Q: The target is the flagellar hook-basal body complex protein FliE from Shigella sonnei: MSAIQGIEGVISQLQATAMSARAQESLPQPTISFAGQLHAALDRISDTQTAARTQAEKFTLGEPGVALNDVMTDMQKASVSMQMGIQVRNKLVAAYQEVMSMQV

The starting design is a 91-residue minibinder: PSEEERERERRQREAKRLITERAEEIFELADDVIAAKEAGDLEEARRLKREFFRNVEEFIELLYEKEPDVDPDVAEFLREIAEALEEERRR

The predicted pose of the binder on its target:
Amino acid sequence: MSAIQGIEGVISQLQATAMSARAQESLPQPTISFAGQLHAALDRISDTQTAARTQAEKFTLGEPGVALNDVMTDMQKASVSMQMGIQVRNKLVAAYQEVMSMQV
Amino acid sequence: PSEEERERERRQREAKRLITERAEEIFELADDVIAAKEAGDLEEARRLKREFFRNVEEFIELLYEKEPDVDPDVAEFLREIAEALEEERRR
């Protein structure tokens, strides 16, 4: 565990607050099929976390063209991917419960 | 990337595709059960309900089967889904 991980948590919280104030509207809740949400979650869980880690490493090494804002953006994408995965699991369980509870 | 790594990436893409296709079929079956019940065709609704649960059982087995073929974060996600469904099944 490093100070970089603590900073990531604070940055993510601050960025989410700022985006809520300005992007209240341009971030619609996607209403895609369950299969589409599952596929997106499967693809993004690994890809976005790898991209965020790679950008953070480049920033730590001082690479030109990698700013703190870029790292924060990639970490925000990784957080969205995790939330999508949780929603997918919940929707599948809910569908199972609905069919199970049906009186036929 | 090594030959083994390329083969693993290929298996991961196939696993994701298959899991997605089976999940879509499960949701279509759920819709079919609902539609049959709303139409008053209760015998068909009961048949489709049995088919729905059989497909969910196969889906759970698929999730466990594909865990070695996907990245660790994805594997944990698959396991969480399978375990959640098994928990509901035991009720």

How does it sit?

A: Its three helices lie against two helical stretches of FliE and the tail ending at target Val104. All structures and effects here are computed predictions, and real binding may differ.

Q: Start with valine in place of both Ile19 and Ile34, proline in place of Asp73 and asparagine in place of Phe77. The isoleucines touch target Leu42 and Met102; Asp73 grazes target Ile45 and Gln49; Phe77 meets target Leu38, Leu42, Ile45 and Gly85. Which way does affinity shift?

A: Neither way, in the prediction. Pro73 rests on target Ile45 and Gln49, while Asn77 loses both leucines but hydrogen-bonds to the Gly85 backbone. Gains and losses may cancel.

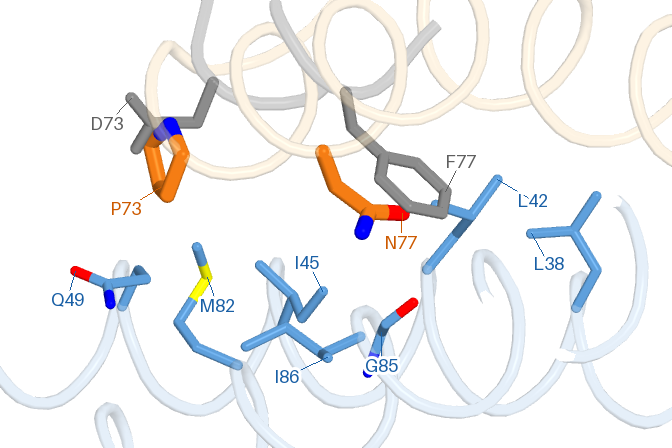
Asparagine in place of Phe77 and proline in place of Asp73, old side chains gray and new orange, with target residues including Ile45, Gln49 and Gly85 blue. These views use one predicted model apiece and draw its polar contacts as dashes; the text goes by what most predictions agree on, which may be fewer bonds.

Q: Take leucine in place of Phe27, Lys37 and Phe53, and asparagine in place of Arg46. The rings touch target residues including Phe34 and Tyr96; the others hold the tail. Do we lose affinity?

A: No, predicted affinity is kept, though the pose is too uncertain to say why.

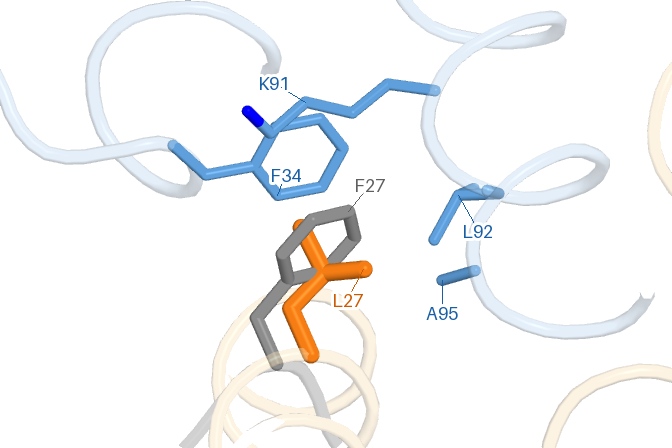
Leucine in place of Phe27, with target Phe34, Leu92 and Ala95.

Q: Consider isoleucine in place of Ala23 and Phe77, glutamine in place of Phe27 and tyrosine in place of Glu80. Both rings cover hydrophobic patches; Ala23 and Glu80 graze target Leu38 and Arg89. Is an affinity increase expected?

A: No change is expected, and no reliable pose explains the tie.

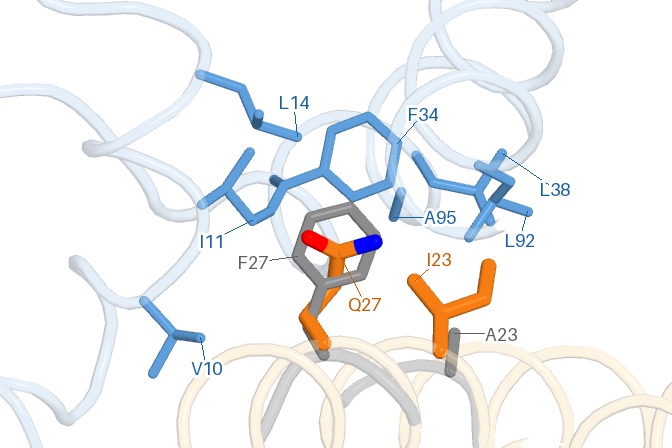
Glutamine in place of Phe27 and isoleucine in place of Ala23, old binder overlaid on the new pose, with target Leu14, Phe34 and Leu38.

Q: Can leucine in place of Val56, with histidine in place of Arg91, out-bind the start? Val56 touches target Tyr96; Arg91 has no steady partner.

A: No, it is predicted to fall short. Leucine might crowd Tyr96, but the pose is uncertain.

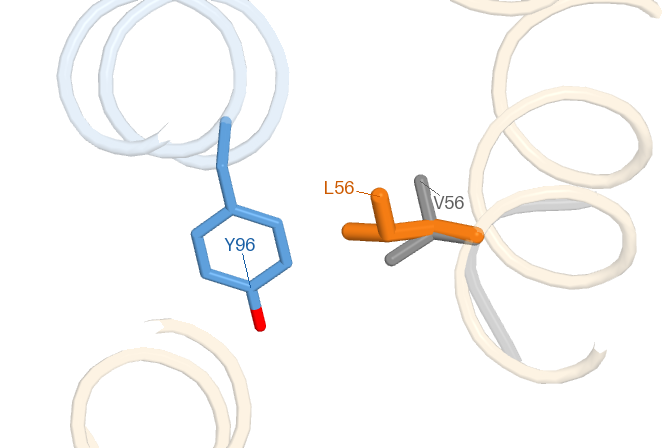
Leucine in place of Val56, with target Tyr96.

Q: Now alanine in place of Val33, phenylalanine in place of Lys37, tyrosine in place of Phe59 and methionine in place of Arg89. Val33 and Lys37 touch the target's tail, Phe59 its Leu92, and Arg89 grazes its Tyr96. Better or worse?

A: Better, by prediction, making this the best design so far. Phe37 lies on target Met102 and Val104, giving up lysine's hydrogen bond to the Gln103 backbone, and Met89 settles against target Tyr96. Ala33 and Tyr59 keep the earlier partners. Added hydrophobic packing may help, though this step isolates no mutation.

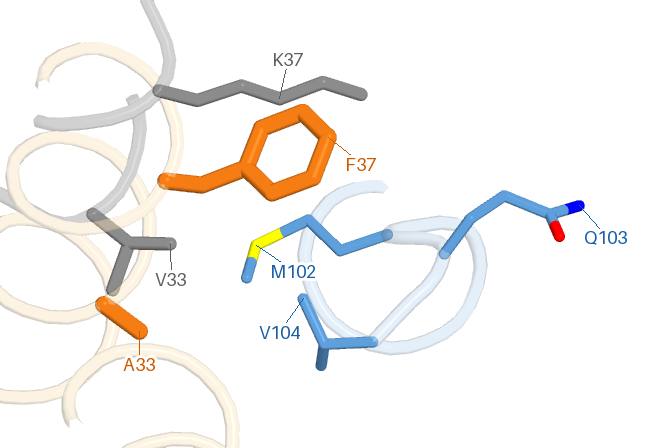
Phenylalanine in place of Lys37 and alanine in place of Val33, with target Met102, Gln103 and Val104.

Q: From there, which way does affinity move with glutamine in place of Thr20 and asparagine in place of Ile34? Thr20 touches target Ala35 and His39, and Ile34 target Glu98.

A: Sharply downward, in the prediction, with no dependable pose. Glutamine may be too long for threonine's niche.

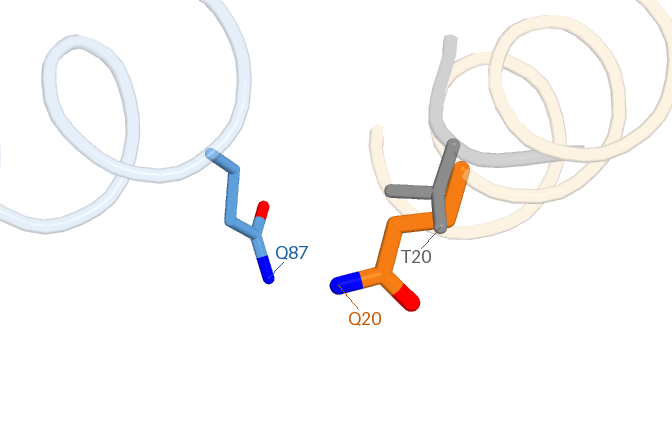
Glutamine in place of Thr20, old binder overlaid on the new pose, with target Gln87.

Q: Take arginine in place of Phe37, glutamine in place of Lys49, leucine in place of Phe53 and histidine in place of Ala84. Lys49 hydrogen-bonds to the backbone of target Met100 and Met102, both rings pack nearby, and Ala84 touches target Arg89. Do we lose affinity?

A: Yes, predicted affinity falls steeply. The pose is unresolved, but several holds around the tail may go at once.

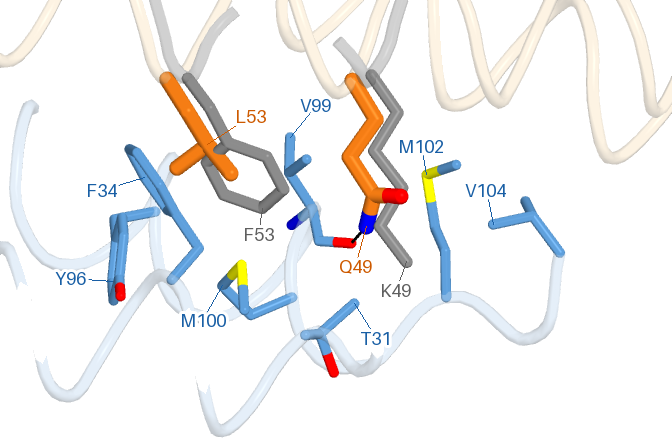
Glutamine in place of Lys49 and leucine in place of Phe53, old binder overlaid on the new pose, with target Tyr96, Val99 and Met100.

Q: Should leucine in place of Ala30 and isoleucine in place of Lys49 raise affinity? Ala30 grazes target Val99, and Lys49 makes those backbone bonds.

A: No, a large decrease is expected, without a trustworthy pose. Isoleucine's side chain cannot donate hydrogen bonds, and leucine may lack room.

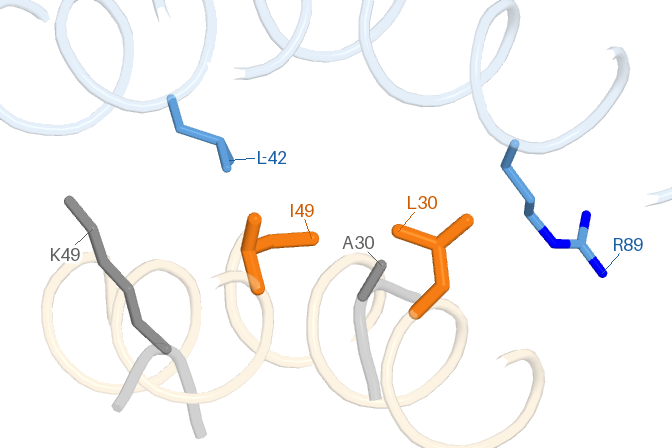
Isoleucine in place of Lys49 and leucine in place of Ala30, old binder overlaid on the new pose, with target Leu42 and Arg89.

Q: Can valine in place of both Lys16 and Ile19 beat the best design so far? Both lie by target Leu42, and Lys16 bonds with target Asp43 and Ser46.

A: No, its computed binding is weaker. Placement is uncertain, but losing the salt bridge to Asp43 is a plausible cost.

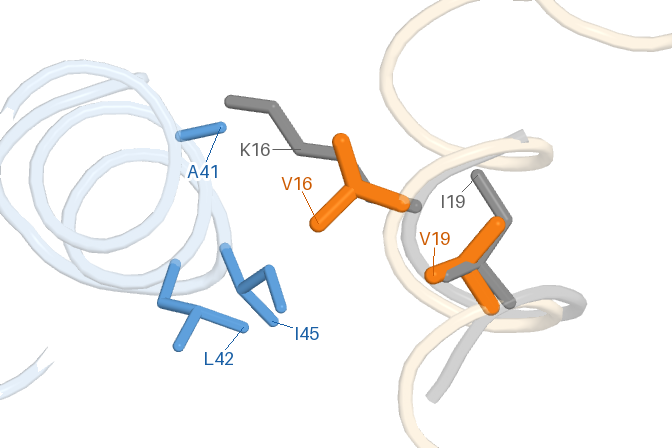
Valine in place of Lys16 and Ile19, old binder overlaid on the new pose, with target Ala41, Leu42 and Ile45.

Q: Combine valine in place of Lys16, tyrosine in place of Phe37, aspartate in place of Glu80 and arginine in place of Met89. Their target partners include Asp43, Met102, Arg89 (faintly) and Tyr96, respectively. Better or worse?

A: Worse, as modelled, and without a clear pose. The missing salt bridge is again one suspect.

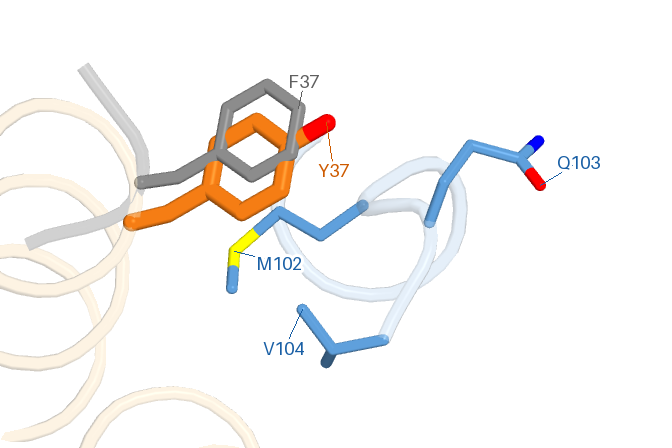
Tyrosine in place of Phe37, with target Met102, Gln103 and Val104.

Q: Where does affinity go with tyrosine in place of Phe53 and methionine in place of Ala84? Phe53 spans target Tyr96, Val99 and Met100; Ala84 meets target Arg89.

A: Slightly downward, by prediction. Tyr53 keeps only target Met100, while Met84 adds target Val93. The hydroxyl may suit that hydrophobic patch poorly.

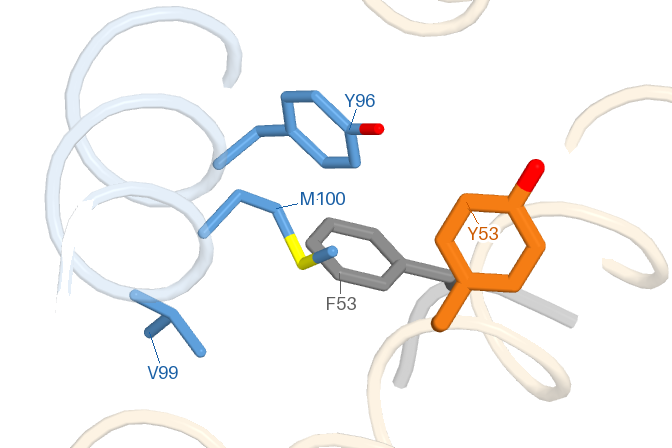
Tyrosine in place of Phe53, with target Tyr96, Val99 and Met100.

Q: Take asparagine in place of Gln12, methionine in place of Ile19, tyrosine in place of Ile26 and isoleucine in place of Glu76. The originals at most brush the target. Do we lose affinity?

A: No, predicted affinity holds level. Tyr26 meets target Leu92 and hydrogen-bonds to its backbone, but losses elsewhere may offset that. These mutations are not kept.

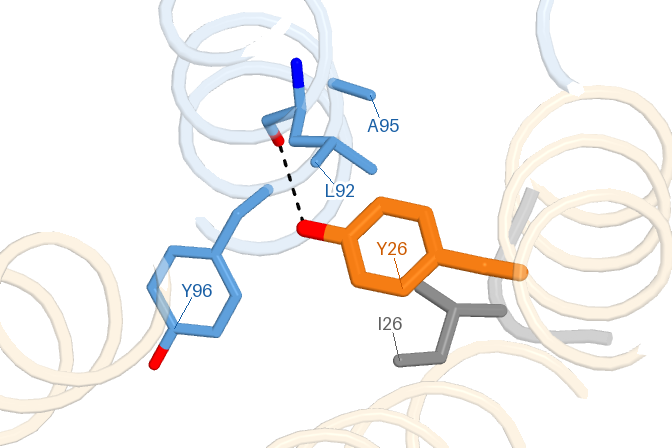
Tyrosine in place of Ile26, with target Leu92, Ala95 and Tyr96.

Q: Is a gain expected from leucine in place of Ala23, arginine in place of Ile34, glutamate in place of Lys49 and aspartate in place of Glu80? Their target partners include Phe34, Glu98, Met100 and, faintly, Arg89.

A: No, a large drop is expected. No pose is convincing, but glutamate presumably cannot replace lysine's bonds to backbone carbonyls.

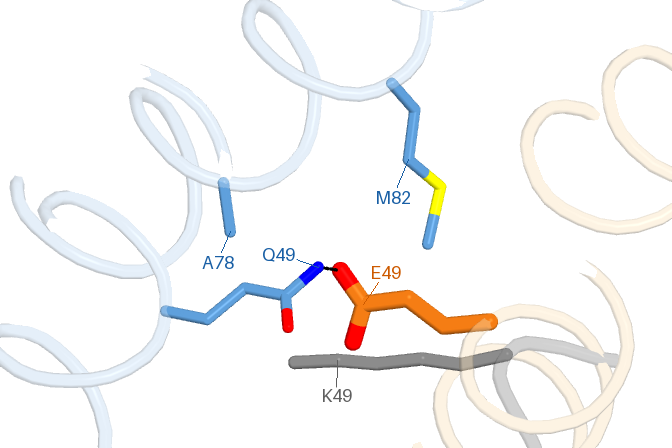
Glutamate in place of Lys49, old binder overlaid on the new pose, with target Gln49, Ala78 and Met82.

Q: Can lysine in place of Phe37 alone out-bind the best design so far? The ring covers target Met102 and Val104.

A: No, it is predicted to bind less well. Lysine touches both and regains its bond to the target Gln103 backbone, so the ring's hydrophobic face seems worth more than that bond.

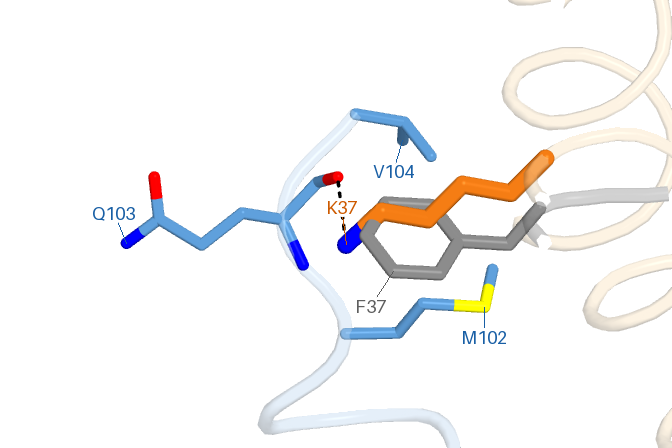
Lysine in place of Phe37, with target Met102, Gln103 and Val104.

Q: What about proline in place of Asp73 and serine in place of Glu80? Asp73 touches target Gln49, and Glu80 grazes target Arg89. Better or worse?

A: Far better, in the prediction, and both carry forward. Pro73 adds target Ile45, Ser80 only brushes target Arg89, and binder Phe77 reaches target Met82. Proline may steady the start of its helix while supplying a nonpolar surface. Neither mutation is isolated, and proline's earlier tie came alongside other changes, including the loss of Phe77.

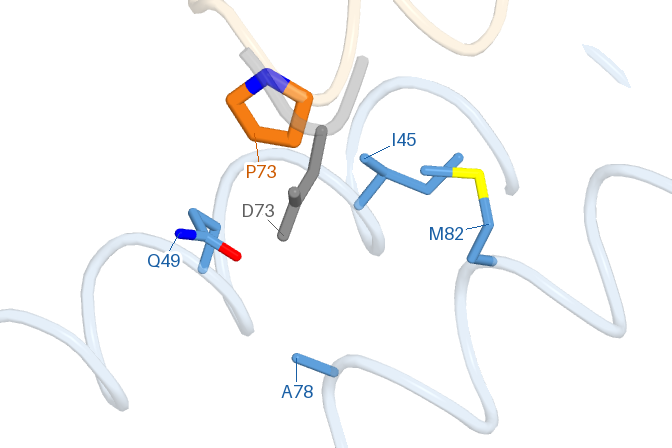
Proline in place of Asp73, with target Ile45, Gln49 and Met82.

Q: Which way does methionine in place of Phe27 shift affinity? The ring touches target Phe34, Lys91, Leu92 and Ala95.

A: Slightly upward, as computed, so it stays. Met27 keeps all but Lys91, and binder Glu24 gains a hydrogen bond to the target Phe34 backbone. A flexible chain may fit a little more comfortably.

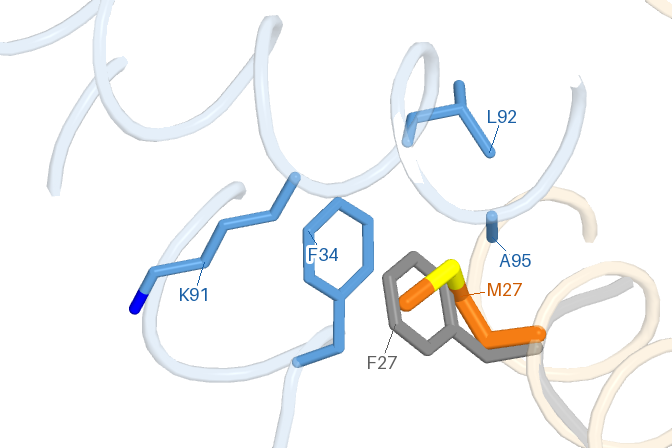
Methionine in place of Phe27, with target Phe34, Lys91, Leu92 and Ala95.

Q: Take isoleucine in place of Lys16, valine in place of Thr20, arginine in place of Phe53 and leucine in place of Met89. Their target partners include Asp43, His39, Val99 and Tyr96, respectively. Do we lose affinity?

A: Yes, predicted affinity falls. Val20 and Leu89 preserve their contacts, but Ile16 loses the salt bridge and Arg53 leaves target Tyr96 and Val99. Either loss could be responsible.

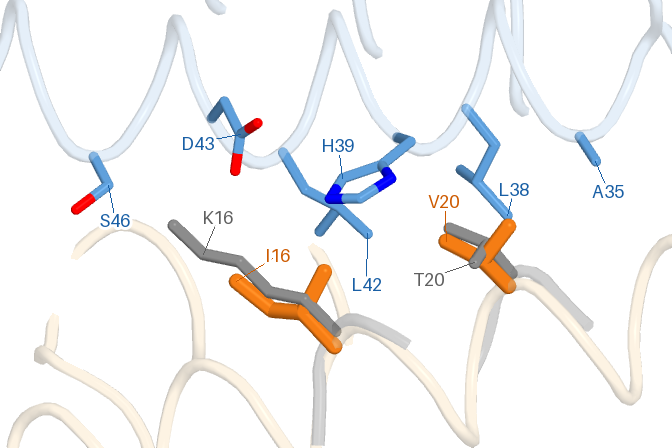
Valine in place of Thr20 and isoleucine in place of Lys16, with target His39, Leu42 and Asp43.

Q: Which design is best overall?

A: The one carrying Met27, Ala33, Phe37, Tyr59, Pro73, Ser80 and Met89. It has a confidently modelled interface and is predicted to bind far better than the start: PSEEERERERRQREAKRLITERAEEIMELADDAIAAFEAGDLEEARRLKREFFRNVEEYIELLYEKEPDVDPPVAEFLRSIAEALEEEMRR

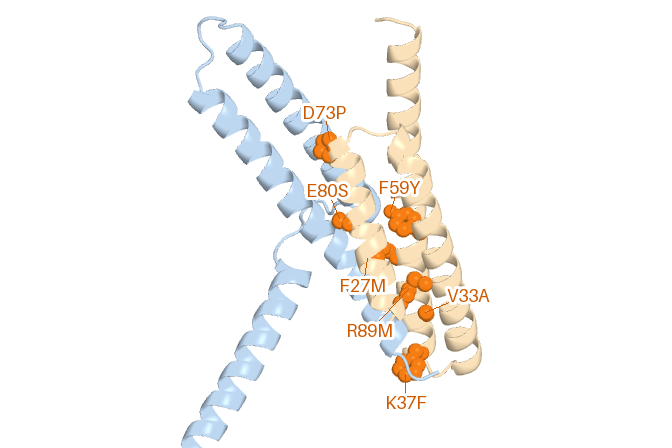
The final complex, target pale blue and binder pale orange, with side chains that differ from the start as orange spheres.

Q: What does this target want from a binder?

A: The predictions favor broad hydrophobic cover: Phe37 on target Met102 and Val104; Phe52, Phe53, Val56 and Met89 around target Tyr96; Met27 between target Phe34 and Leu92; and Phe77 across both target helical stretches, with Pro73 and Ser80 nearby.

They also favor two lysines, Lys49 bonding to the backbone by the target's tail and Lys16 pairing with target Asp43. Every step replacing either fares worse, though always with other mutations present. They argue against lysine at binder position 37 and, more tentatively, against larger side chains at 20 and 56 or polar ones at 53.